# Editing a nanobody against an SDR family oxidoreductase

The surface this nanobody covers has an exposed strand of leucines and alanines, flanked by helices. One flank carries acidic side chains and a pair of prolines, while the other offers glutamine, alanine and arginine. It belongs to an SDR family NAD(P)-dependent oxidoreductase from Pseudomonadota, and the sequence here may be just one domain of that protein.

Target sequence: MSTWFITGCSTGLGRHFAQTVLERGHNAVVTARNPEKIDDFVAIYPNTALALALDVTNKQQVQKTVQAAQARFGAIDVLLNNPDTVIALP

Starting nanobody: QVQLQESGGGLVQAGGSLRLSCAVSGSILDFTRTDWYRQAPGKQRELVASLTSSGKVYYADSVKGRFTITRDNAKNTVYLQMNSLKPEDTAVYYCHAIGGKDEDVGLYENYWGQGTQVTVSS

All structures and binding outcomes here are computed predictions, and none has been checked by experiment. Residues are numbered sequentially along each chain, not by an antibody scheme.

In the starting model, the binder's Arg33 forms a salt bridge with target Asp39 and a hydrogen bond to the backbone of target Ala51. CDR3 meets the strand and its surroundings, while the framework residues Tyr37, Arg45, Leu47 and Trp112 extend the footprint. Each variant is made from, and compared with, the best design so far, called the baseline.

## Variant 1: S54R

Here is the call for S54R: predicted binding is flat. The binder's Ser54, in CDR2, has no lasting contact with the target. Arginine reaches target Glu36 to form a salt bridge, and binder Thr32 settles against the same glutamate. An exposed charge pair may gain little over what water already provides. The edit is not kept.

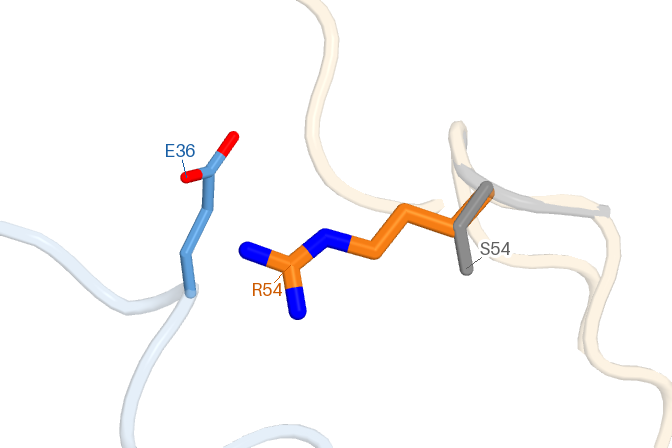
S54R beside target Glu36, with the old side chain in gray, the new one in orange and the target in blue. In every panel, a dashed line is a polar contact in that particular model; the text follows the consensus of the predictions, so the two can differ.

## Variant 2: R33K and E109F

Due to R33K and E109F, the predicted interaction is badly undermined. In the baseline, CDR1's Arg33 holds target Asp39 and Ala51, and CDR3's Glu109 hydrogen-bonds to target Gln61. The variant cannot be placed reliably on the target. Lysine keeps the charge but lacks arginine's broad, forked tip, which may be needed to hold both partners, though the phenylalanine could also be responsible. Both edits are dropped.

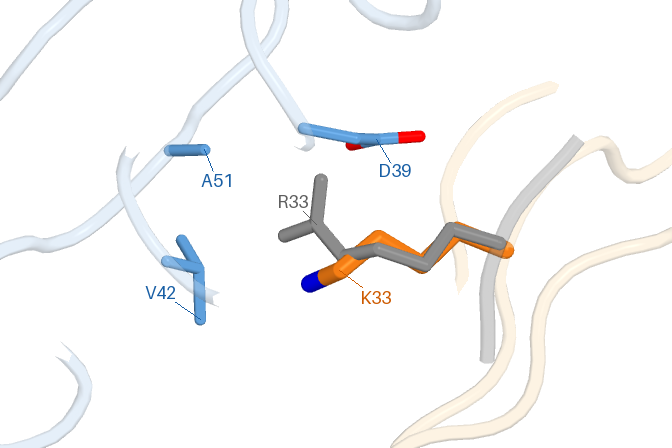
R33K with target Asp39, Val42 and Ala51.

## Variant 3: Y108L

The modeled complex suggests that Y108L leaves binding about where the baseline has it. Tyr108, in CDR3, rests against target Asn34 and Pro35. Leucine loses the proline contact but keeps Asn34, along with the hydrogen bond from its own backbone to target Gln61. The aromatic ring seems dispensable in this setting, but with nothing gained, tyrosine stays.

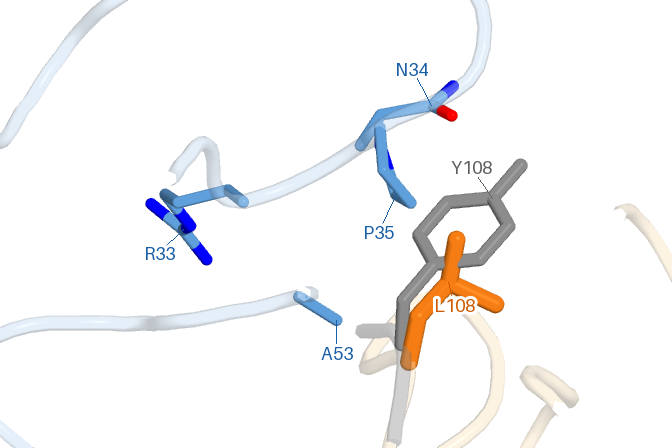
Y108L with target Arg33, Asn34, Pro35 and Ala53.

## Variant 4: R33E

The call for R33E: predicted binding is sharply down. With glutamate replacing the binder's Arg33, no trustworthy complex emerges. The likely reason is that a negative charge now faces target Asp39, and a carboxylate cannot donate the hydrogen bond that arginine gives to the backbone of target Ala51. Arginine stays.

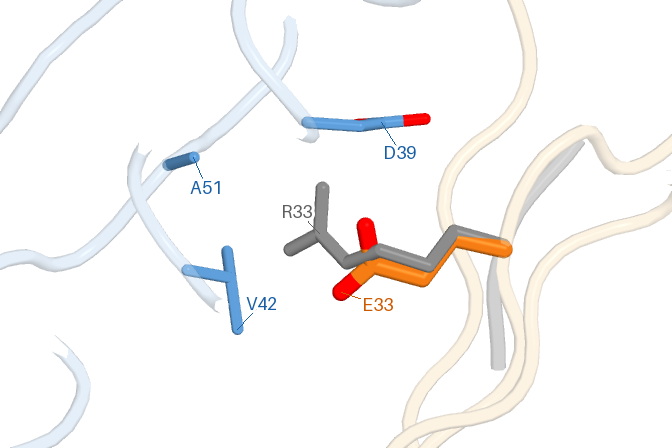
R33E laid onto the baseline's pose, with target Asp39, Val42 and Ala51.

## Variant 5: S54R and I98V

With S54R and I98V together, the predicted interaction is reinforced. In CDR3, Val98 lies against target Pro35 just as isoleucine does, while the new Arg54 only grazes target Glu36. Elsewhere, binder Thr32 gains contact with target Glu36 and a hydrogen bond to Asp39, and binder Leu107 meets target Asp55. Binder Arg33 gives up its packing against target Ala51.

Since S54R alone is neutral, the gain probably comes from the valine or from the pairing. Removing one methyl group may let the neighboring loops seat better. Both edits carry forward into the new baseline.

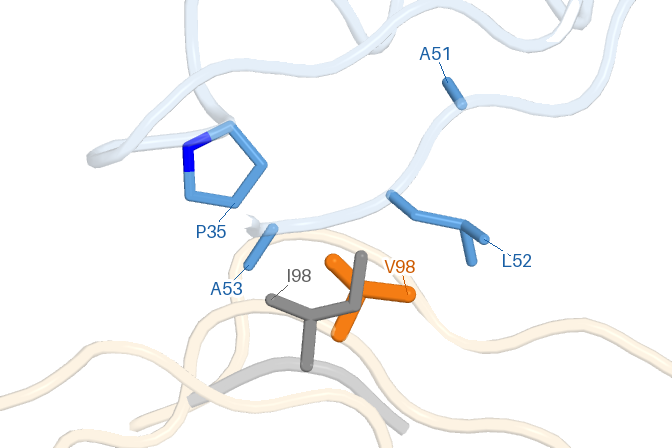
I98V with target Pro35, Ala51, Leu52 and Ala53.

## Variant 6: S53R and G106P

The modeled complex suggests that S53R with G106P loosens binding relative to the baseline. Neither Ser53 in CDR2 nor Gly106 in CDR3 has a stable target contact. Arg53 adds a salt bridge to target Glu36, while Pro106 finds no partner.

Binder Tyr37 picks up target Leu50, but binder Thr32 loses its hydrogen bond to target Asp39, and binder Leu107 leaves target Asp55 and Asn58. The new salt bridge apparently cannot offset these losses, and neither edit is kept.

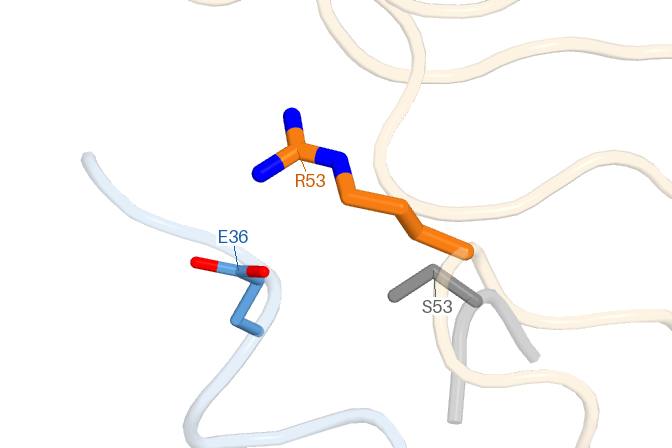
S53R with target Glu36.

## Variant 7: R33K and Y58G

Here is the call for R33K with Y58G: expected binding is far down. In the baseline, binder Arg33 engages target Asp39, Val42 and Ala51, and CDR2's Tyr58 leans on target Pro46. The variant has no dependable binding position. Glycine removes a ring well suited to lying against proline, and lysine is again a suspect, but their effects cannot be separated. The baseline stands.

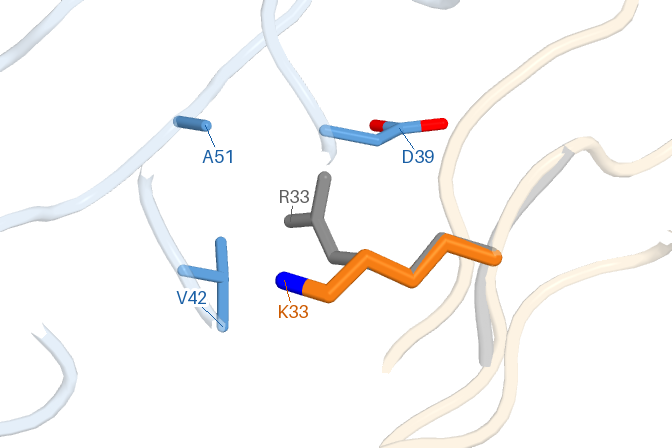
R33K overlaid on the baseline's pose, with target Asp39, Val42 and Ala51.

## Variant 8: E109M and N110W

Due to E109M and N110W, the modeled interaction is severely weakened. In CDR3, Glu109 hydrogen-bonds to target Gln61, while Asn110 fits against target Leu52 and Ala53 and bonds to the latter's backbone. After the edits, the nanobody's placement is uncertain. Tryptophan may be too large for a spot where a small amide meets the strand, although it is not tested alone. Both edits are discarded.

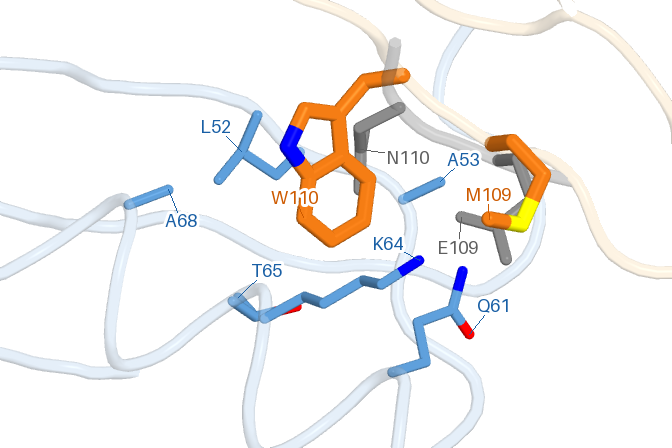
N110W and E109M with target Leu52, Ala53, Gln61, Lys64, Thr65 and Ala68.

## Variant 9: Y58D and V98I

Modeling suggests that Y58D with V98I greatly loosens binding. The baseline sets binder Tyr58 on target Pro46 and binder Val98 on target Pro35, whereas the variant yields no convincing complex.

Restoring isoleucine makes this sequence identical to variant 1 except for Y58D, and variant 1 does dock. That points to the aspartate, presumably because a short, charged group is a poor substitute for a ring against proline. Neither edit is kept.

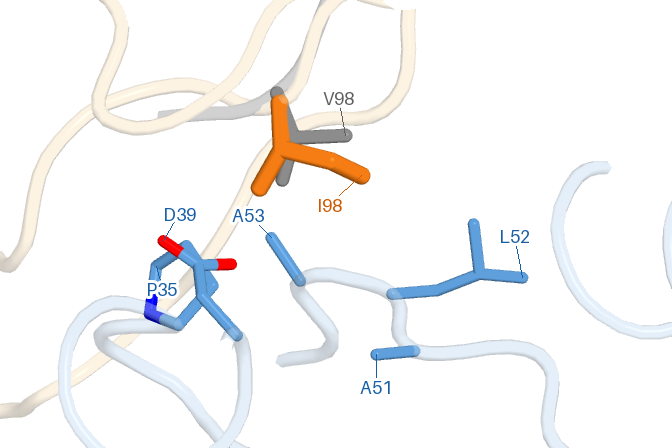
V98I laid onto the baseline's pose, with target Pro35, Asp39, Ala51, Leu52 and Ala53.

## Variant 10: G106P

The call for G106P alone: predicted binding is down. The binder's Gly106 has no steady partner, and proline merely brushes target Arg33, while binder Tyr37 gains contact with target Leu50. These contacts do not explain the decline. Proline may restrict a bend that CDR3 needs, which would also fit variant 6. Glycine stays.

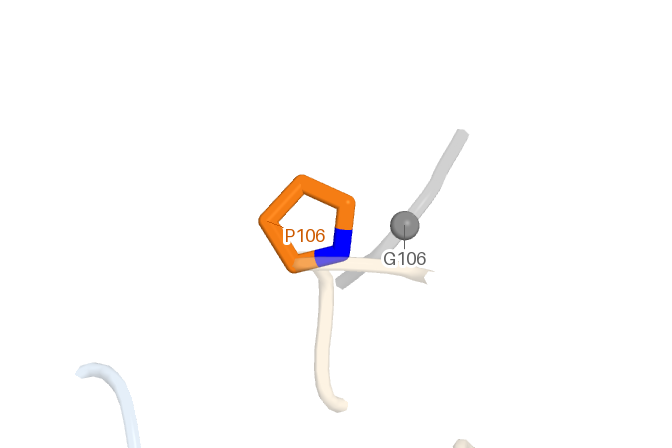
G106P, with no target residue close enough to be drawn.

## Variant 11: T32N and G99K

With T32N and G99K, the computed interaction is heavily undermined. CDR1's Thr32 touches target Glu36 and hydrogen-bonds to Asp39, and CDR3's Gly99 skims target Pro35. The variant cannot be docked with confidence. Lysine may not fit where glycine sits, or asparagine may fail to reproduce threonine's fit. Both edits are dropped.

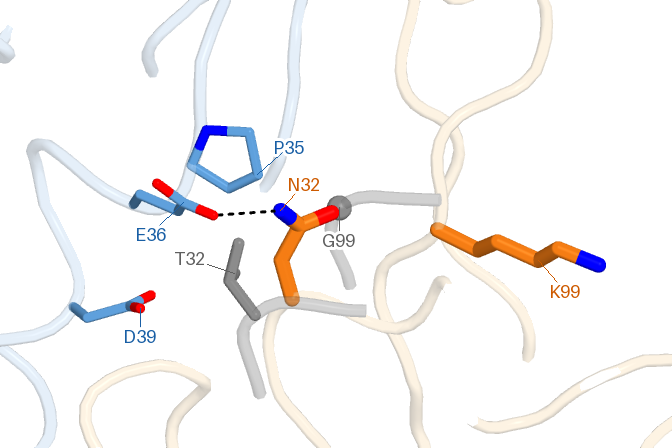
T32N and G99K with target Pro35, Glu36 and Asp39.

## Variant 12: E109G

The modeled complex suggests that E109G, versus the baseline, tightens binding by a large margin. The binder loses Glu109's hydrogen bond to target Gln61, and glycine makes only a glancing contact with target Ala53.

The gains lie elsewhere. Framework Tyr37 hydrogen-bonds to target Arg72, framework Arg45 bonds to the backbone of target Ala71, and binder Arg33 again rests on target Ala51. In exchange, target Asp39 loses its hydrogen bond from binder Thr32 and its packing with binder Arg33, and binder Leu107 leaves target Asp55.

Removing the side chain, or freeing the backbone, plausibly lets the framework settle against the target helix. This variant becomes the baseline.

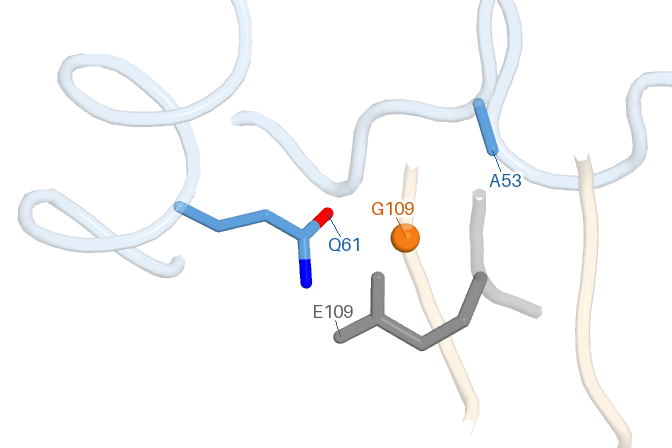
E109G with target Ala53 and Gln61.

## Variant 13: Y108E

Here is the call for Y108E: modeled binding is down. In the current baseline, binder Tyr108 hydrogen-bonds to the backbones of target Arg33 and Leu54 and nestles against Ala53, Leu54 and Gln61. Glutamate trades all this for a salt bridge to target Lys64. Given that leucine is tolerated in the starting design, the position may value nonpolar bulk more than an added charge pair. Tyrosine stays.

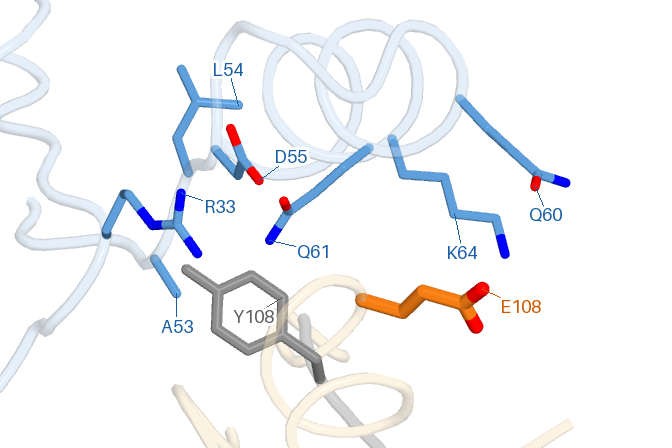
Y108E with target Arg33, Ala53, Leu54, Asp55, Gln60, Gln61 and Lys64.

## Variant 14: T32V and Y58R

Due to T32V and Y58R, the predicted interaction is much weaker. Before the edits, binder Thr32 lies against target Glu36, and binder Tyr58 covers target Ala43 and Pro46. Afterward, there is no reliable arrangement to inspect. Loss of the ring would fit the other Tyr58 replacements, though removing threonine's hydroxyl beside an acidic patch may contribute. The baseline is unchanged.

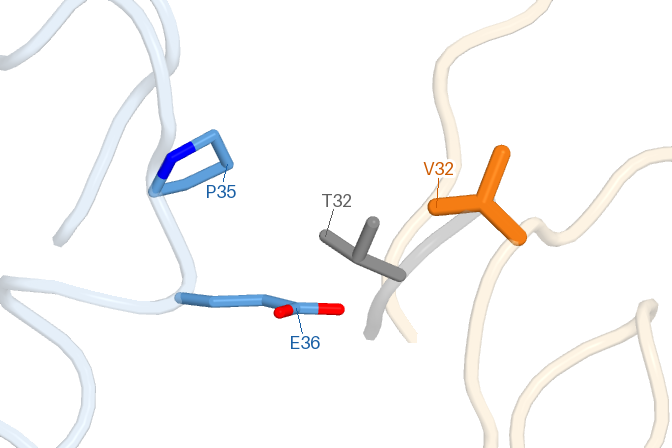
T32V with target Pro35 and Glu36.

## Variant 15: H96R

Modeling suggests that H96R loosens binding drastically. His96, at the base of CDR3, makes only faint contact with target Leu50 and Leu52, yet arginine here leaves the nanobody without a credible placement. A long, charged side chain probably has neither room nor a partner against these leucines. Histidine stays.

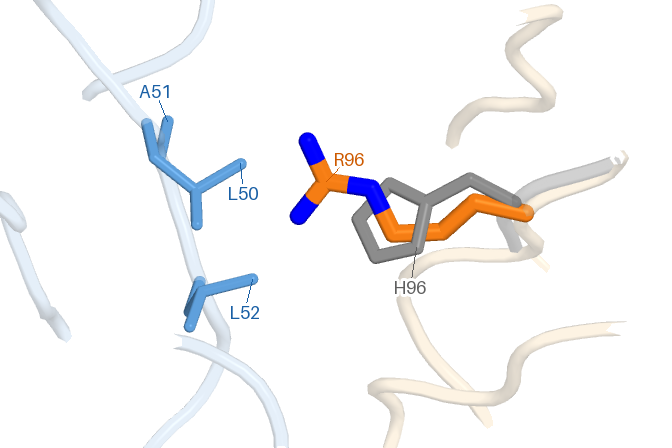
H96R overlaid on the baseline's pose, with target Leu50, Ala51 and Leu52.

## Variant 16: V98G and D104F

The call for V98G with D104F: predicted binding is steeply down. In CDR3, Val98 sits against target Pro35 and Leu52, while Asp104 has no persistent contact. The variant produces no well-defined complex. Glycine would leave a gap in a nonpolar contact, which seems the likelier cause, but phenylalanine could also reshape the loop. Neither edit is kept.

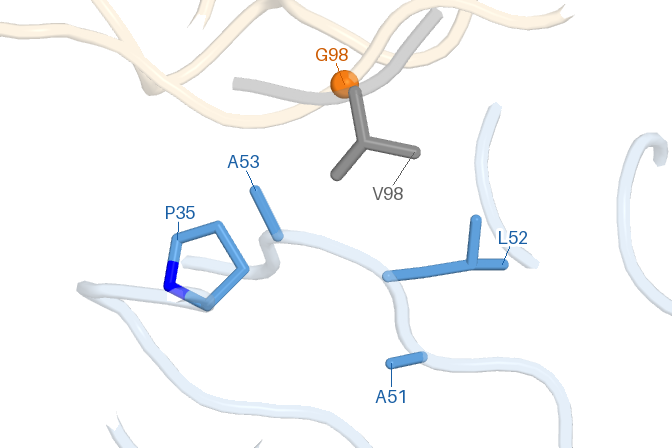
V98G with target Pro35, Ala51, Leu52 and Ala53.

## The final design: S54R, I98V and E109G

The best design overall is variant 12. Its predicted binding is far better than the starting nanobody's, and its interface is modeled with confidence.

Final sequence: QVQLQESGGGLVQAGGSLRLSCAVSGSILDFTRTDWYRQAPGKQRELVASLTSRGKVYYADSVKGRFTITRDNAKNTVYLQMNSLKPEDTAVYYCHAVGGKDEDVGLYGNYWGQGTQVTVSS

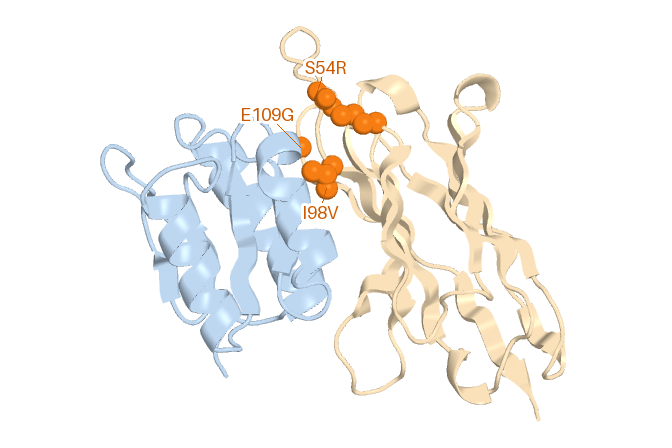
The whole final complex, with the target in pale blue, the binder in pale orange and the side chains that differ from the start as orange spheres.

## What this target wants

On the acidic flank, the predictions favor arginine at binder position 33, linking target Asp39 to the Ala51 backbone, and tyrosine at binder position 58, covering target Ala43 and Pro46. Binder Thr32 and Arg54 meet target Glu36, although a salt bridge there brings no predicted gain by itself.

Along the strand, they favor compact CDR3 residues: nonpolar Val98 against target Pro35 and Leu52, glycine at 109, and Asn110 bonding to target Thr65 and the Ala53 backbone. Binder position 108 appears to suit a larger, uncharged side chain. On the other flank, framework Tyr37, Gln44, Arg45 and Trp112 supply hydrogen bonds and packing to target Ala68 and Ala71 through Phe73, though no variant tests them.

The binder edits that the predictions most clearly disfavor are negative charge at 33, 58 or 108, arginine at 96 and proline at 106. With less certainty, since the evidence comes from paired edits, they also argue against lysine at 33, replacing Thr32, adding bulk at 99 or 110, and stripping the side chain from 58 or 98.